Recognition of an enterococcal DUF2187 protein by a nanobody

A site made of a short helix, loops and adjoining strands poses a mixed chemical problem. Its nonpolar side chains reward burial, while its amides, carboxylates and exposed peptide groups need partners to replace any water they lose. Here such a site belongs to a DUF2187 domain-containing protein from Enterococcus, and the binder is a nanobody of 123 residues.

Target sequence: MIQELVVGKSYEIQTKNFHRSFVGKIIDLSKERILVEIEQLSLIDSENFAVHAQVEVERLDIKRQLEDDYFFS

Starting nanobody: QVQLVESGGGLAQAGGSLRLSCAASGRIDSLKSMAWFRQPPGKEREFVAAGTLSIFATYYADSVKGRFTISRDNAKNTVYLQMNSLKPEDTAVYYCAASRYPYFPREELVDYWGQGTQVTVSS

Predicted structure:
């Protein structure tokens, strides 16, 4: 249950345009949009996207905050 | 084959803005991304910004992040480059590029080039 979104924090994100969840860091947060930078991406989604891409997501797409404890990369 | 036509170049003063457009036509169904490159006077052509065509995932060179924004209009197969806070070092010929690859910050992966549009920024 994510109550507050924070610029600079990483999240598990699931959208209709990705086959799997991905890890994204919020880089811009406004009333109108949430922009994330992809940090980790499944192999199947790498056909269409790359790490470091900036993508717009919806608040409901953000499933959980990932702390410094997401294991190794 | 794909044709790319740039427009919107011209003269600007430092701190000003310009908006470039690139219209893609022809057999565009195999393209996965479009991008802007630029060639400053006497220098090599360099990457500026790119976006994927499936959903719009964007990439920027460090030198333009925060000042330039790439966008698109899916209905028209057109990408735009909004150039804000212009500096004299932004003076260059700006080229539209298209690729069948989703990420191509290097020229080697570009499949099609436009003819270029001149942008000149005076101090």
């Amino acid at each position: 249950m994510i109550q507050e979104l924070v610029v600079g924090k990483s999240y598990e994100i699931q959208t209709k345009n990705f086959h799997r969840s991905f890890v994204g860091k919020i880089i811009d947060l406004s009333k109108e949009r949430i922009l994330v930078e992809i940090e980790q991406l499944s192999l199947i989604d790498s056909e269409n996207f790359a790490v470091h891409a900036q993508v717009e997501v919806e608040r409901l797409d953000i499933k959980r905050q990932l702390e410094d404890d997401y294991f190794f990369s | 084959q794909v044709q790319l036509v740039e427009s919107g170049g011209g003269l600007a003063q430092a701190g000003g803005s310009l908006r470039l457009s690139c219209a893609a036509s022809g057999r565009i169904d195999s393209l996965k991304s479009m991008a802007w490159f630029r060639q400053p006077p006497g220098k090599e052509r360099e990457f500026v910004a790119a976006g994927t065509l499936s959903i719009f995932a964007t990439y920027y060179a460090d030198s333009v992040k925060g000042r330039f924004t790439i966008s698109r209009d899916n209905a028209k197969n057109t990408v735009y480059l909004q150039m804000n806070s212009l500096k004299p070092e932004d003076t260059a010929v700006y080229y539209c590029a298209a690729s069948r690859y989703p990420y191509f910050p290097r020229e080697e992966l570009v499949d099609y080039w436009g003819q270029g549009t001149q942008v000149t920024v005076s101090s």

All structures and outcomes below are computed predictions, and none has been checked by experiment. Numbering runs sequentially along each chain and follows no antibody scheme. Each step makes one or more swaps in the reference, the best binder so far, and is judged against it.

1. Threonine 52 to serine alters a residue of the binder's CDR2 loop that only grazes target Asn48. The variant comes out behind in the prediction, and no reliable binding mode emerges. The lost methyl group may help shape the loop, but so faint a contact explains little.

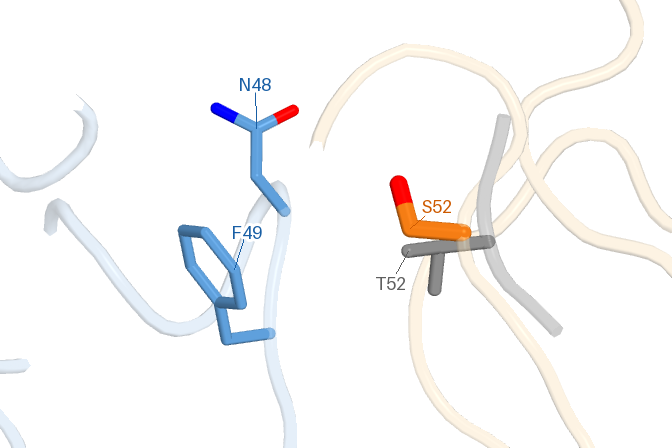
Threonine 52 to serine near target Asn48 and Phe49, with the old side chain gray, the new one orange and target residues blue. Throughout, dashed lines are the polar contacts of just the one model drawn; the description keeps to bonds found in a majority of the models.

2. Tyrosine 103 to lysine, in CDR3, replaces a ring that rests on target Ala50. The result is a predicted gain, and this design becomes the reference. The lysine hydrogen-bonds to the backbone of target Ser46. A flexible, positively charged donor probably suits this helix, which offers carbonyl oxygens and the acidic Glu47.

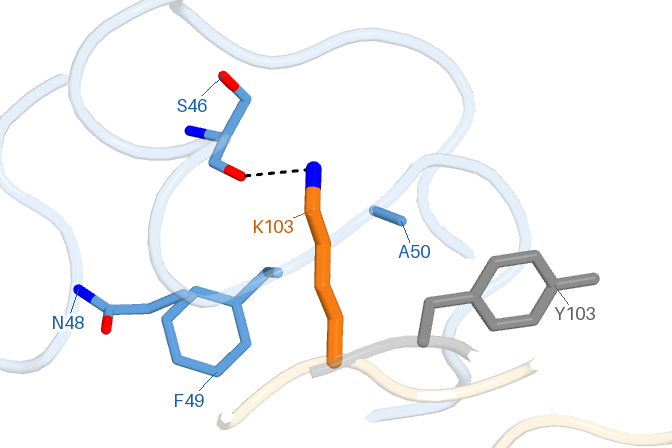
Tyrosine 103 to lysine, with target Ser46, Asn48, Phe49 and Ala50.

3. Phenylalanine 56 to tyrosine adds a hydroxyl to a CDR2 ring in marginal contact with target Gln54 and Val55. A predicted loss follows. The tyrosine lies against target Asn17 and Phe49, so fuller contact does not ensure improvement. Stripping water from the hydroxyl may cost more than the contact returns.

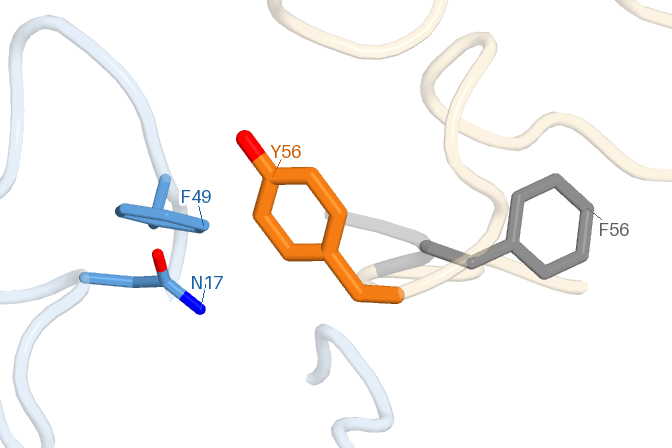
Phenylalanine 56 to tyrosine, with target Asn17 and Phe49.

4. Three CDR2 swaps come together: threonine 52 to serine, serine 54 to glycine and threonine 58 to methionine. Thr52 brushes target Asn48, Ser54 has no steady partner, and Thr58 hydrogen-bonds to the backbone of target Gln54 through both main chain and side chain. The combination comes out ahead in the prediction and is carried forward. Met58 keeps the main-chain bond and leans on Gln54, Ser52 and Gly54 make no lasting contact, and binder Lys103 settles against target Asn48 and Phe49. No single swap can take the credit, and Ser52, unfavorable alone in step 1, is acceptable in this company.

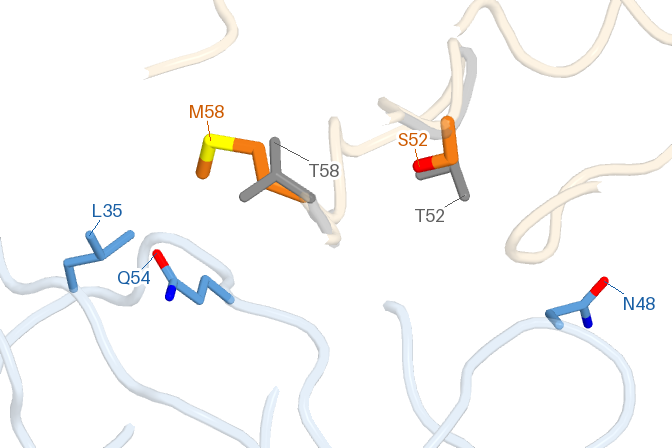
Threonine 58 to methionine and threonine 52 to serine, with target Leu35, Asn48 and Gln54.

5. Lysine 103 to glutamate reverses the charge of a side chain that bonds to the backbone of target Ser46 and lies along Glu47, Asn48 and Phe49. The swap is predicted to be severely damaging. The binder can no longer be placed with confidence, plausibly because a carboxylate cannot donate the hydrogen bond and is repelled by Glu47.

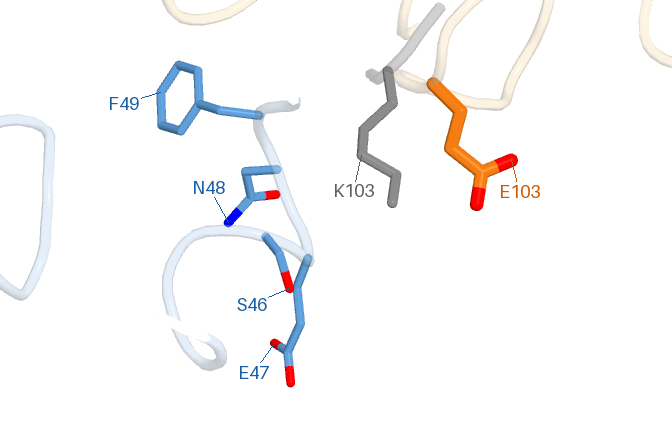
Lysine 103 to glutamate, with target Ser46, Glu47, Asn48 and Phe49.

6. This step changes alanine 57 to isoleucine, methionine 58 to asparagine and tyrosine 59 to tryptophan. Ala57 touches target Phe49, Met58 pairs with target Gln54, and Tyr59 bonds to the backbone of target Ala50 while covering Ala50 and Ala53. The predicted loss is large, with no dependable complex. Extra bulk at 57 and 59 may disturb the backbone pairing between them.

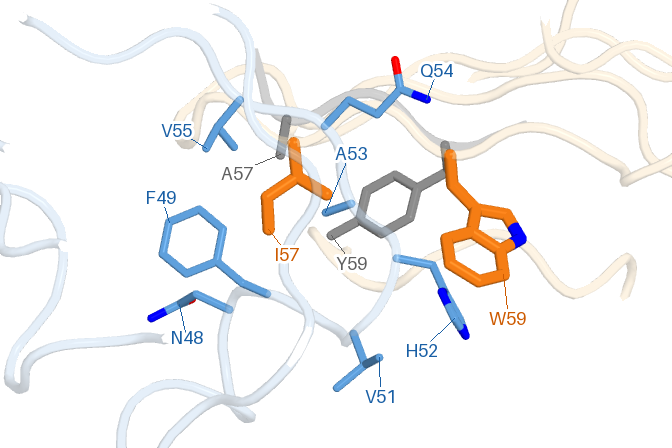
Alanine 57 to isoleucine and tyrosine 59 to tryptophan, overlaid on the earlier design's pose near target Phe49, His52, Ala53 and Gln54.

7. Isoleucine 55 to asparagine accompanies proline 102 to leucine and lysine 103 to tyrosine. Ile55 meets target Asn17 and Phe49, Pro102 meets target Asn48, and Lys103 engages the target helix. This variant comes out far behind in the prediction, and its placement is uncertain. Giving up both a nonpolar contact and the lysine's hydrogen bond is a likely cause, though the effects cannot be separated.

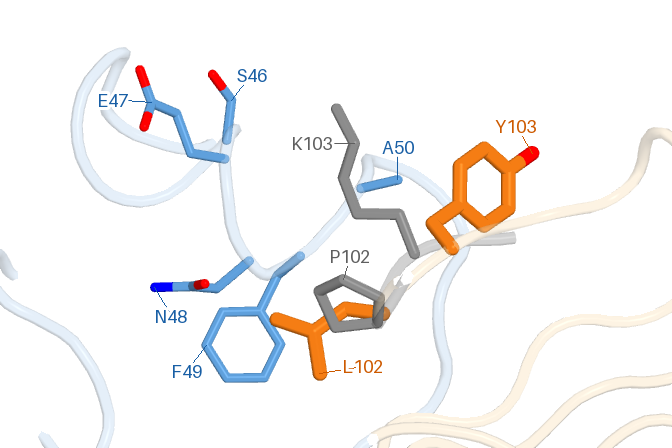
Lysine 103 to tyrosine and proline 102 to leucine, with target Ser46 through Ala50.

8. Methionine 58 to tyrosine puts a ring on the residue that lies against target Gln54 and pairs with its backbone. A large predicted loss results, and the binder finds no convincing orientation. A rigid aromatic group may fit poorly beside this strand, where the smaller threonine and the pliable methionine are both accommodated.

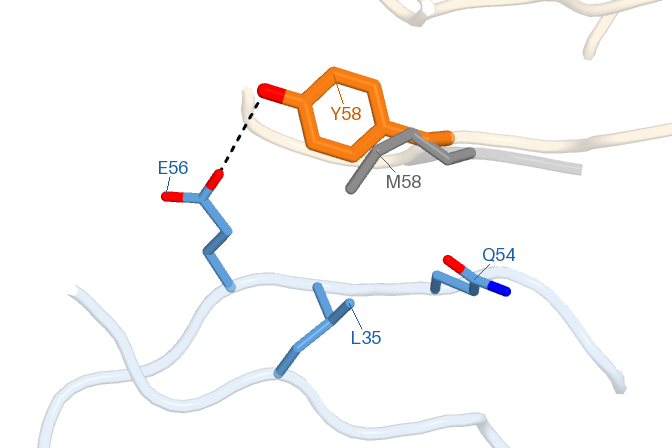
Methionine 58 to tyrosine, with target Leu35, Gln54 and Glu56.

9. The swaps are alanine 57 to serine, tyrosine 59 to leucine and proline 102 to leucine. Ala57 contacts target Phe49, Tyr59 target Ala50 and Ala53, and Pro102 target Asn48. Together the changes are predicted to be very damaging. Ser57 touches target Phe49 and Val55, and Leu102 stays on Asn48, but Leu59 meets target His52 and Ala53 without bonding to Ala50. Binder Lys103 also slips off Asn48 and Phe49. These losses probably outweigh the new contacts.

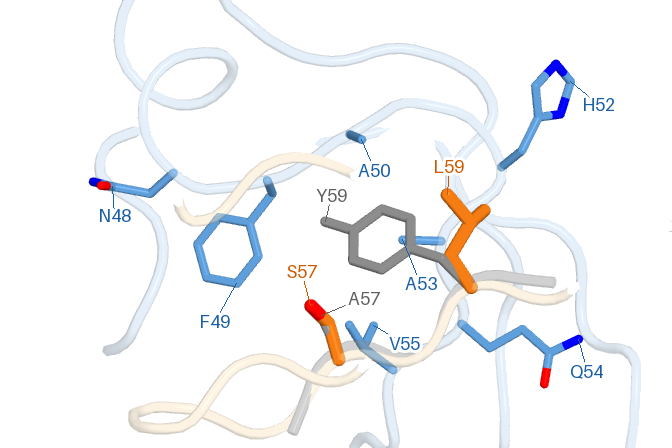
Tyrosine 59 to leucine and alanine 57 to serine, with target Phe49, Ala50, His52, Ala53 and Val55.

10. Tyrosine 59 to lysine exchanges the ring that covers target Ala50 and Ala53 and bonds to the Ala50 backbone. The prediction puts the variant far behind, with no trustworthy binding geometry. Lysine can donate hydrogen bonds too, but its charged, mobile chain is presumably a poor cover for alanine methyl groups.

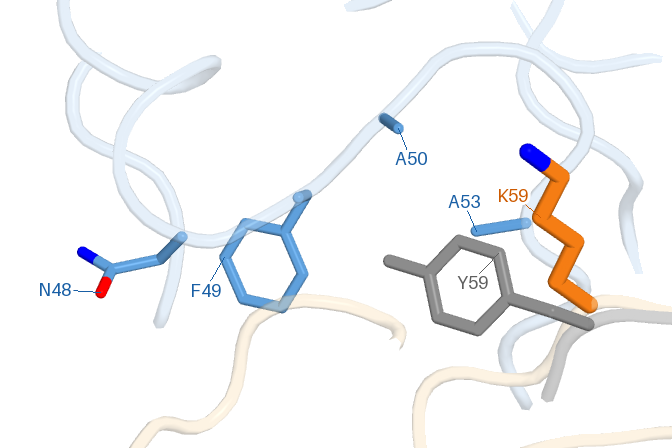
Tyrosine 59 to lysine, overlaid on the earlier design's pose with target Asn48, Phe49, Ala50 and Ala53.

11. Proline 102 to histidine changes the CDR3 residue resting on target Asn48. The outcome is a predicted loss. Histidine touches the same residue, so the contacts do not explain the difference. Proline's restricted backbone may help position the binder's neighboring Lys103.

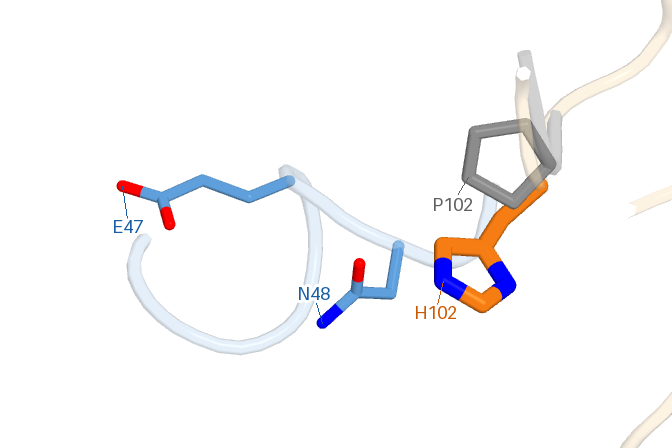
Proline 102 to histidine, with target Glu47 and Asn48.

12. Alanine 57 to isoleucine, methionine 58 to histidine and proline 102 to glutamine alter contacts with target Phe49, Gln54 and Asn48, respectively. The set is predicted to be severely damaging and leaves no well-defined complex. A ring at 58 and the removal of proline recall steps 8 and 11, although any of the swaps could contribute.

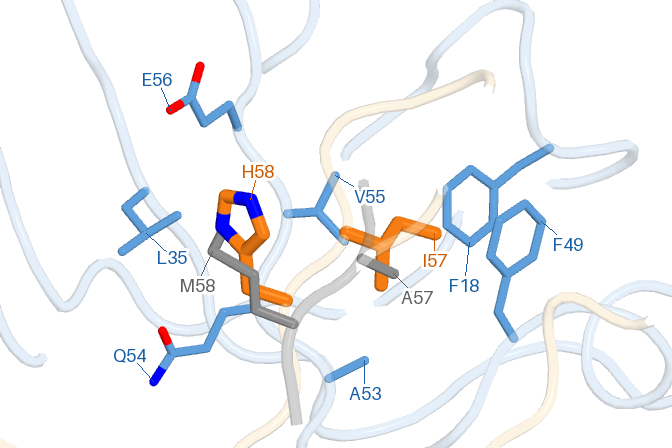
Alanine 57 to isoleucine and methionine 58 to histidine, with target Leu35, Phe49, Gln54 and Val55.

13. Alanine 57 to tyrosine joins methionine 58 to leucine and lysine 103 to asparagine. The old residues meet the target at Phe49, Gln54 and the helix, respectively. The design comes out far behind in the prediction. Tyr57 touches target Phe49 and Ala53 and takes over the Ala50 hydrogen bond from binder Tyr59. Leu58 keeps its backbone pairing, while binder Phe56 reaches target Leu35 and pairs with the backbone of target Glu56. Asn103, however, touches only target Asn48. The added strand contacts apparently cannot repay what is lost at 59 and 103.

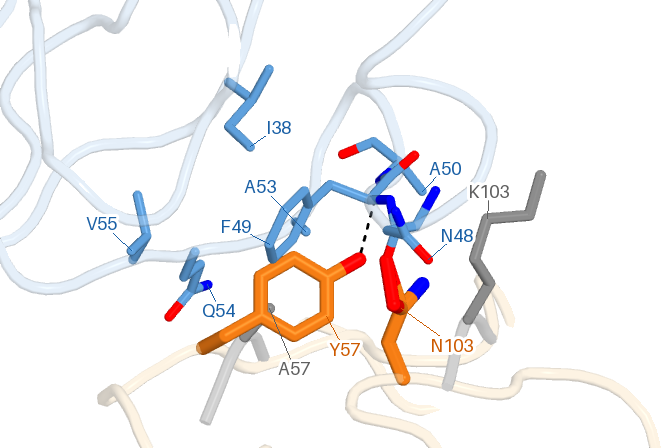
Alanine 57 to tyrosine and lysine 103 to asparagine, with target Asn48, Phe49, Ala50 and Ala53.

14. Isoleucine 55 to phenylalanine enlarges a CDR2 side chain lying against target Asn17 and Phe49. The swap is predicted to be advantageous and enters the reference. The ring keeps those contacts and extends to target Phe18 and Val55, probably covering this largely nonpolar patch more completely.

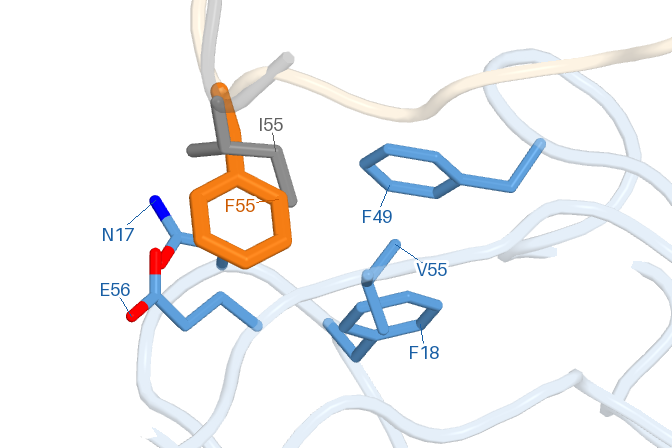
Isoleucine 55 to phenylalanine, with target Asn17, Phe18, Phe49 and Val55.

15. Phenylalanine 56 to glycine is combined with tyrosine 59 to asparagine and proline 102 to threonine. In this reference Phe56 skims target Gln54 and Val55, Pro102 skims target Glu47 and Asn48, and Tyr59 holds target Ala50 and Ala53. The predicted loss is large, and the binder's position is unresolved. Removing the tyrosine while loosening both loops could account for it.

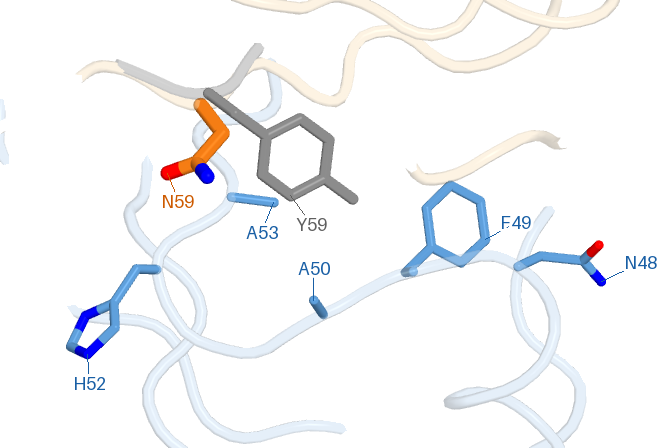
Tyrosine 59 to asparagine, overlaid on the earlier design's pose near target Phe49, Ala50, His52 and Ala53.

16. Tyrosine 59 to serine keeps a hydroxyl at the position that covers target Ala50 and Ala53 and bonds to the Ala50 backbone. It comes out behind in the prediction. Serine makes only glancing contact with Ala53 and is presumably too short to reach the tyrosine's hydrogen-bond partner.

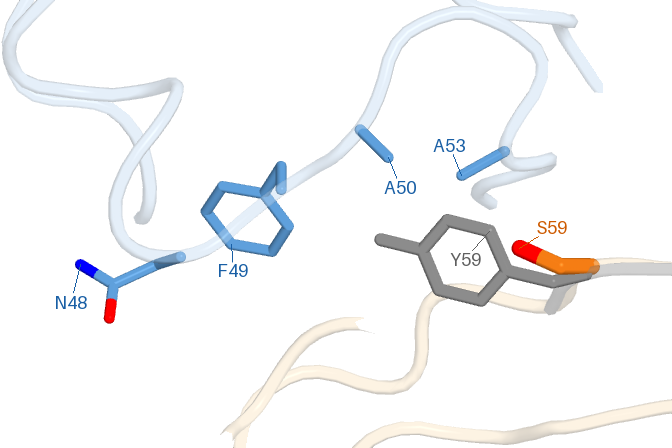
Tyrosine 59 to serine, with target Asn48, Phe49, Ala50 and Ala53.

17. Isoleucine 28 to threonine, in CDR1, comes with phenylalanine 56 to isoleucine and phenylalanine 104 to glutamine. Phe56 lightly touches target Gln54 and Val55, and the other two have no steady target contact. A predicted gain makes this the reference. Ile56 sits against target Asn17 and Phe49, binder Leu53 gains target Asn48 and Phe49, and binder Phe55 withdraws from target Asn17, Phe49 and Val55. Repacking of CDR2 may explain the gain, although Thr28 and Gln104, still without steady partners, could act indirectly.

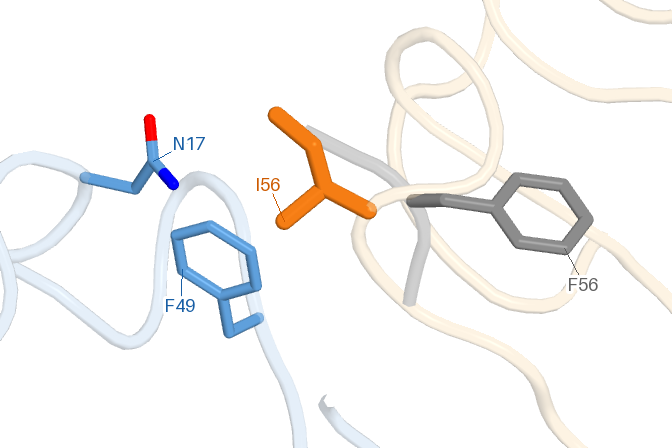
Phenylalanine 56 to isoleucine, with target Asn17 and Phe49.

18. Tyrosine 59 to asparagine, now made alone, replaces the side chain that bonds to target Ala50 and lies over it and Ala53. The swap is predicted to be highly damaging. Only the Ala53 contact survives, which suggests that a short polar group cannot supply the ring's surface and reach.

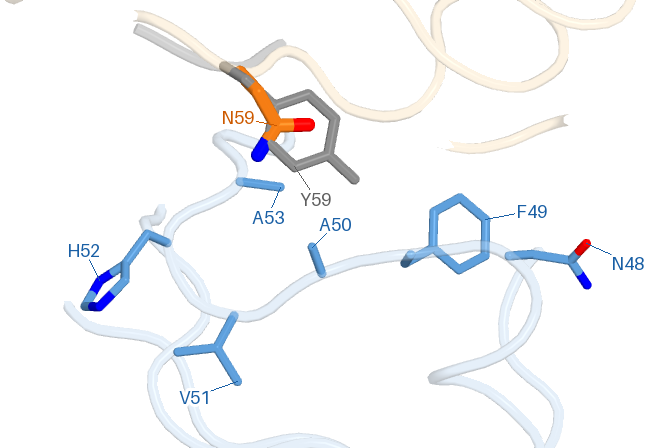
Tyrosine 59 to asparagine, with target Asn48 through Ala53.

19. Leucine 53 to tryptophan is made with isoleucine 56 to phenylalanine and methionine 58 to threonine. Leu53 touches target Asn48 and Phe49, Ile56 touches target Asn17 and Phe49, and Met58 pairs with target Gln54. The result is a predicted loss. Those contacts all persist, Trp53 adds a hydrogen bond to the Asn48 backbone, and Phe56 adds target Phe18 and Val55. The contacts therefore do not explain the outcome, though the larger rings may introduce strain.

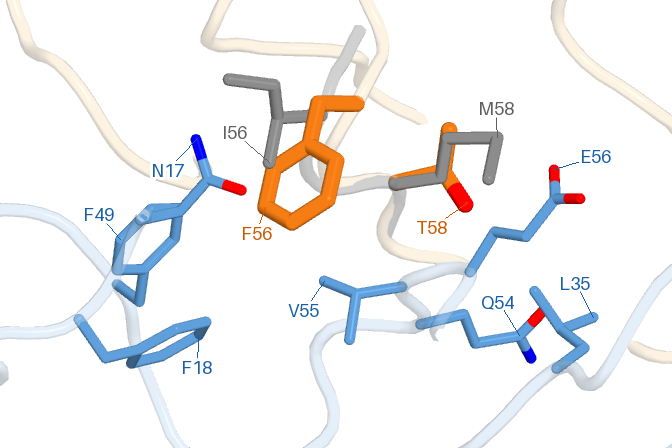
Isoleucine 56 to phenylalanine and methionine 58 to threonine, with target Asn17, Phe18, Phe49, Gln54 and Val55.

The best design overall is that of step 17, which comes out far ahead of the start in the prediction and has a confidently modelled interface. It carries Thr28, Ser52, Gly54, Phe55, Ile56, Met58, Lys103 and Gln104.

Final nanobody: QVQLVESGGGLAQAGGSLRLSCAASGRTDSLKSMAWFRQPPGKEREFVAAGSLGFIAMYYADSVKGRFTISRDNAKNTVYLQMNSLKPEDTAVYYCAASRYPKQPREELVDYWGQGTQVTVSS

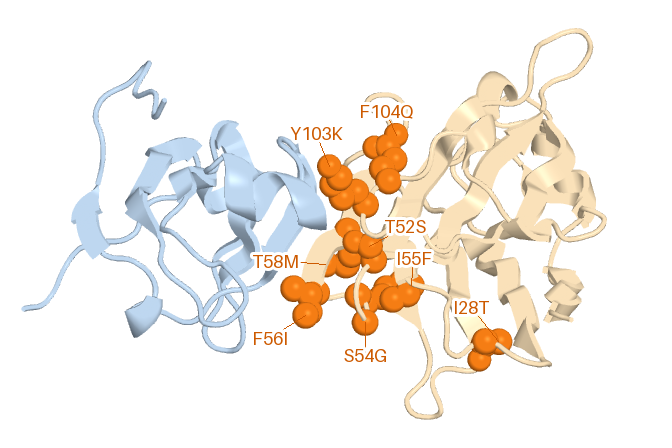
The final complex, with the target pale blue, the binder pale orange and side chains that differ from the start as orange spheres.

The predictions favor a binder that satisfies this target's exposed backbone. Binder Lys103 bonds to target Ser46 and brings a positive charge beside Glu47. Binder Tyr59 bonds to target Ala50 while covering Ala50 and Ala53, and every design that replaces it falls behind. The main chain of binder residue 58 pairs with target Gln54, an arrangement that methionine, threonine and leucine all preserve.

Around target Phe49, the favored surface is aliphatic and of modest size: binder Leu53, Ile56 and Ala57. Phenylalanine is preferred to isoleucine at binder position 55, though its contacts shift with its neighbors, and proline is best retained at 102. In the binder's framework, Tyr60 rests on target Gln54 and Lys65 forms a salt bridge with target Glu37, but no swap tests either.

The predictions argue against a negative charge at binder position 103, short or charged side chains at 59, and tyrosine at 56 or 58. They also caution against adding bulk merely to touch more of the target, since a design can gain contacts and still come out behind.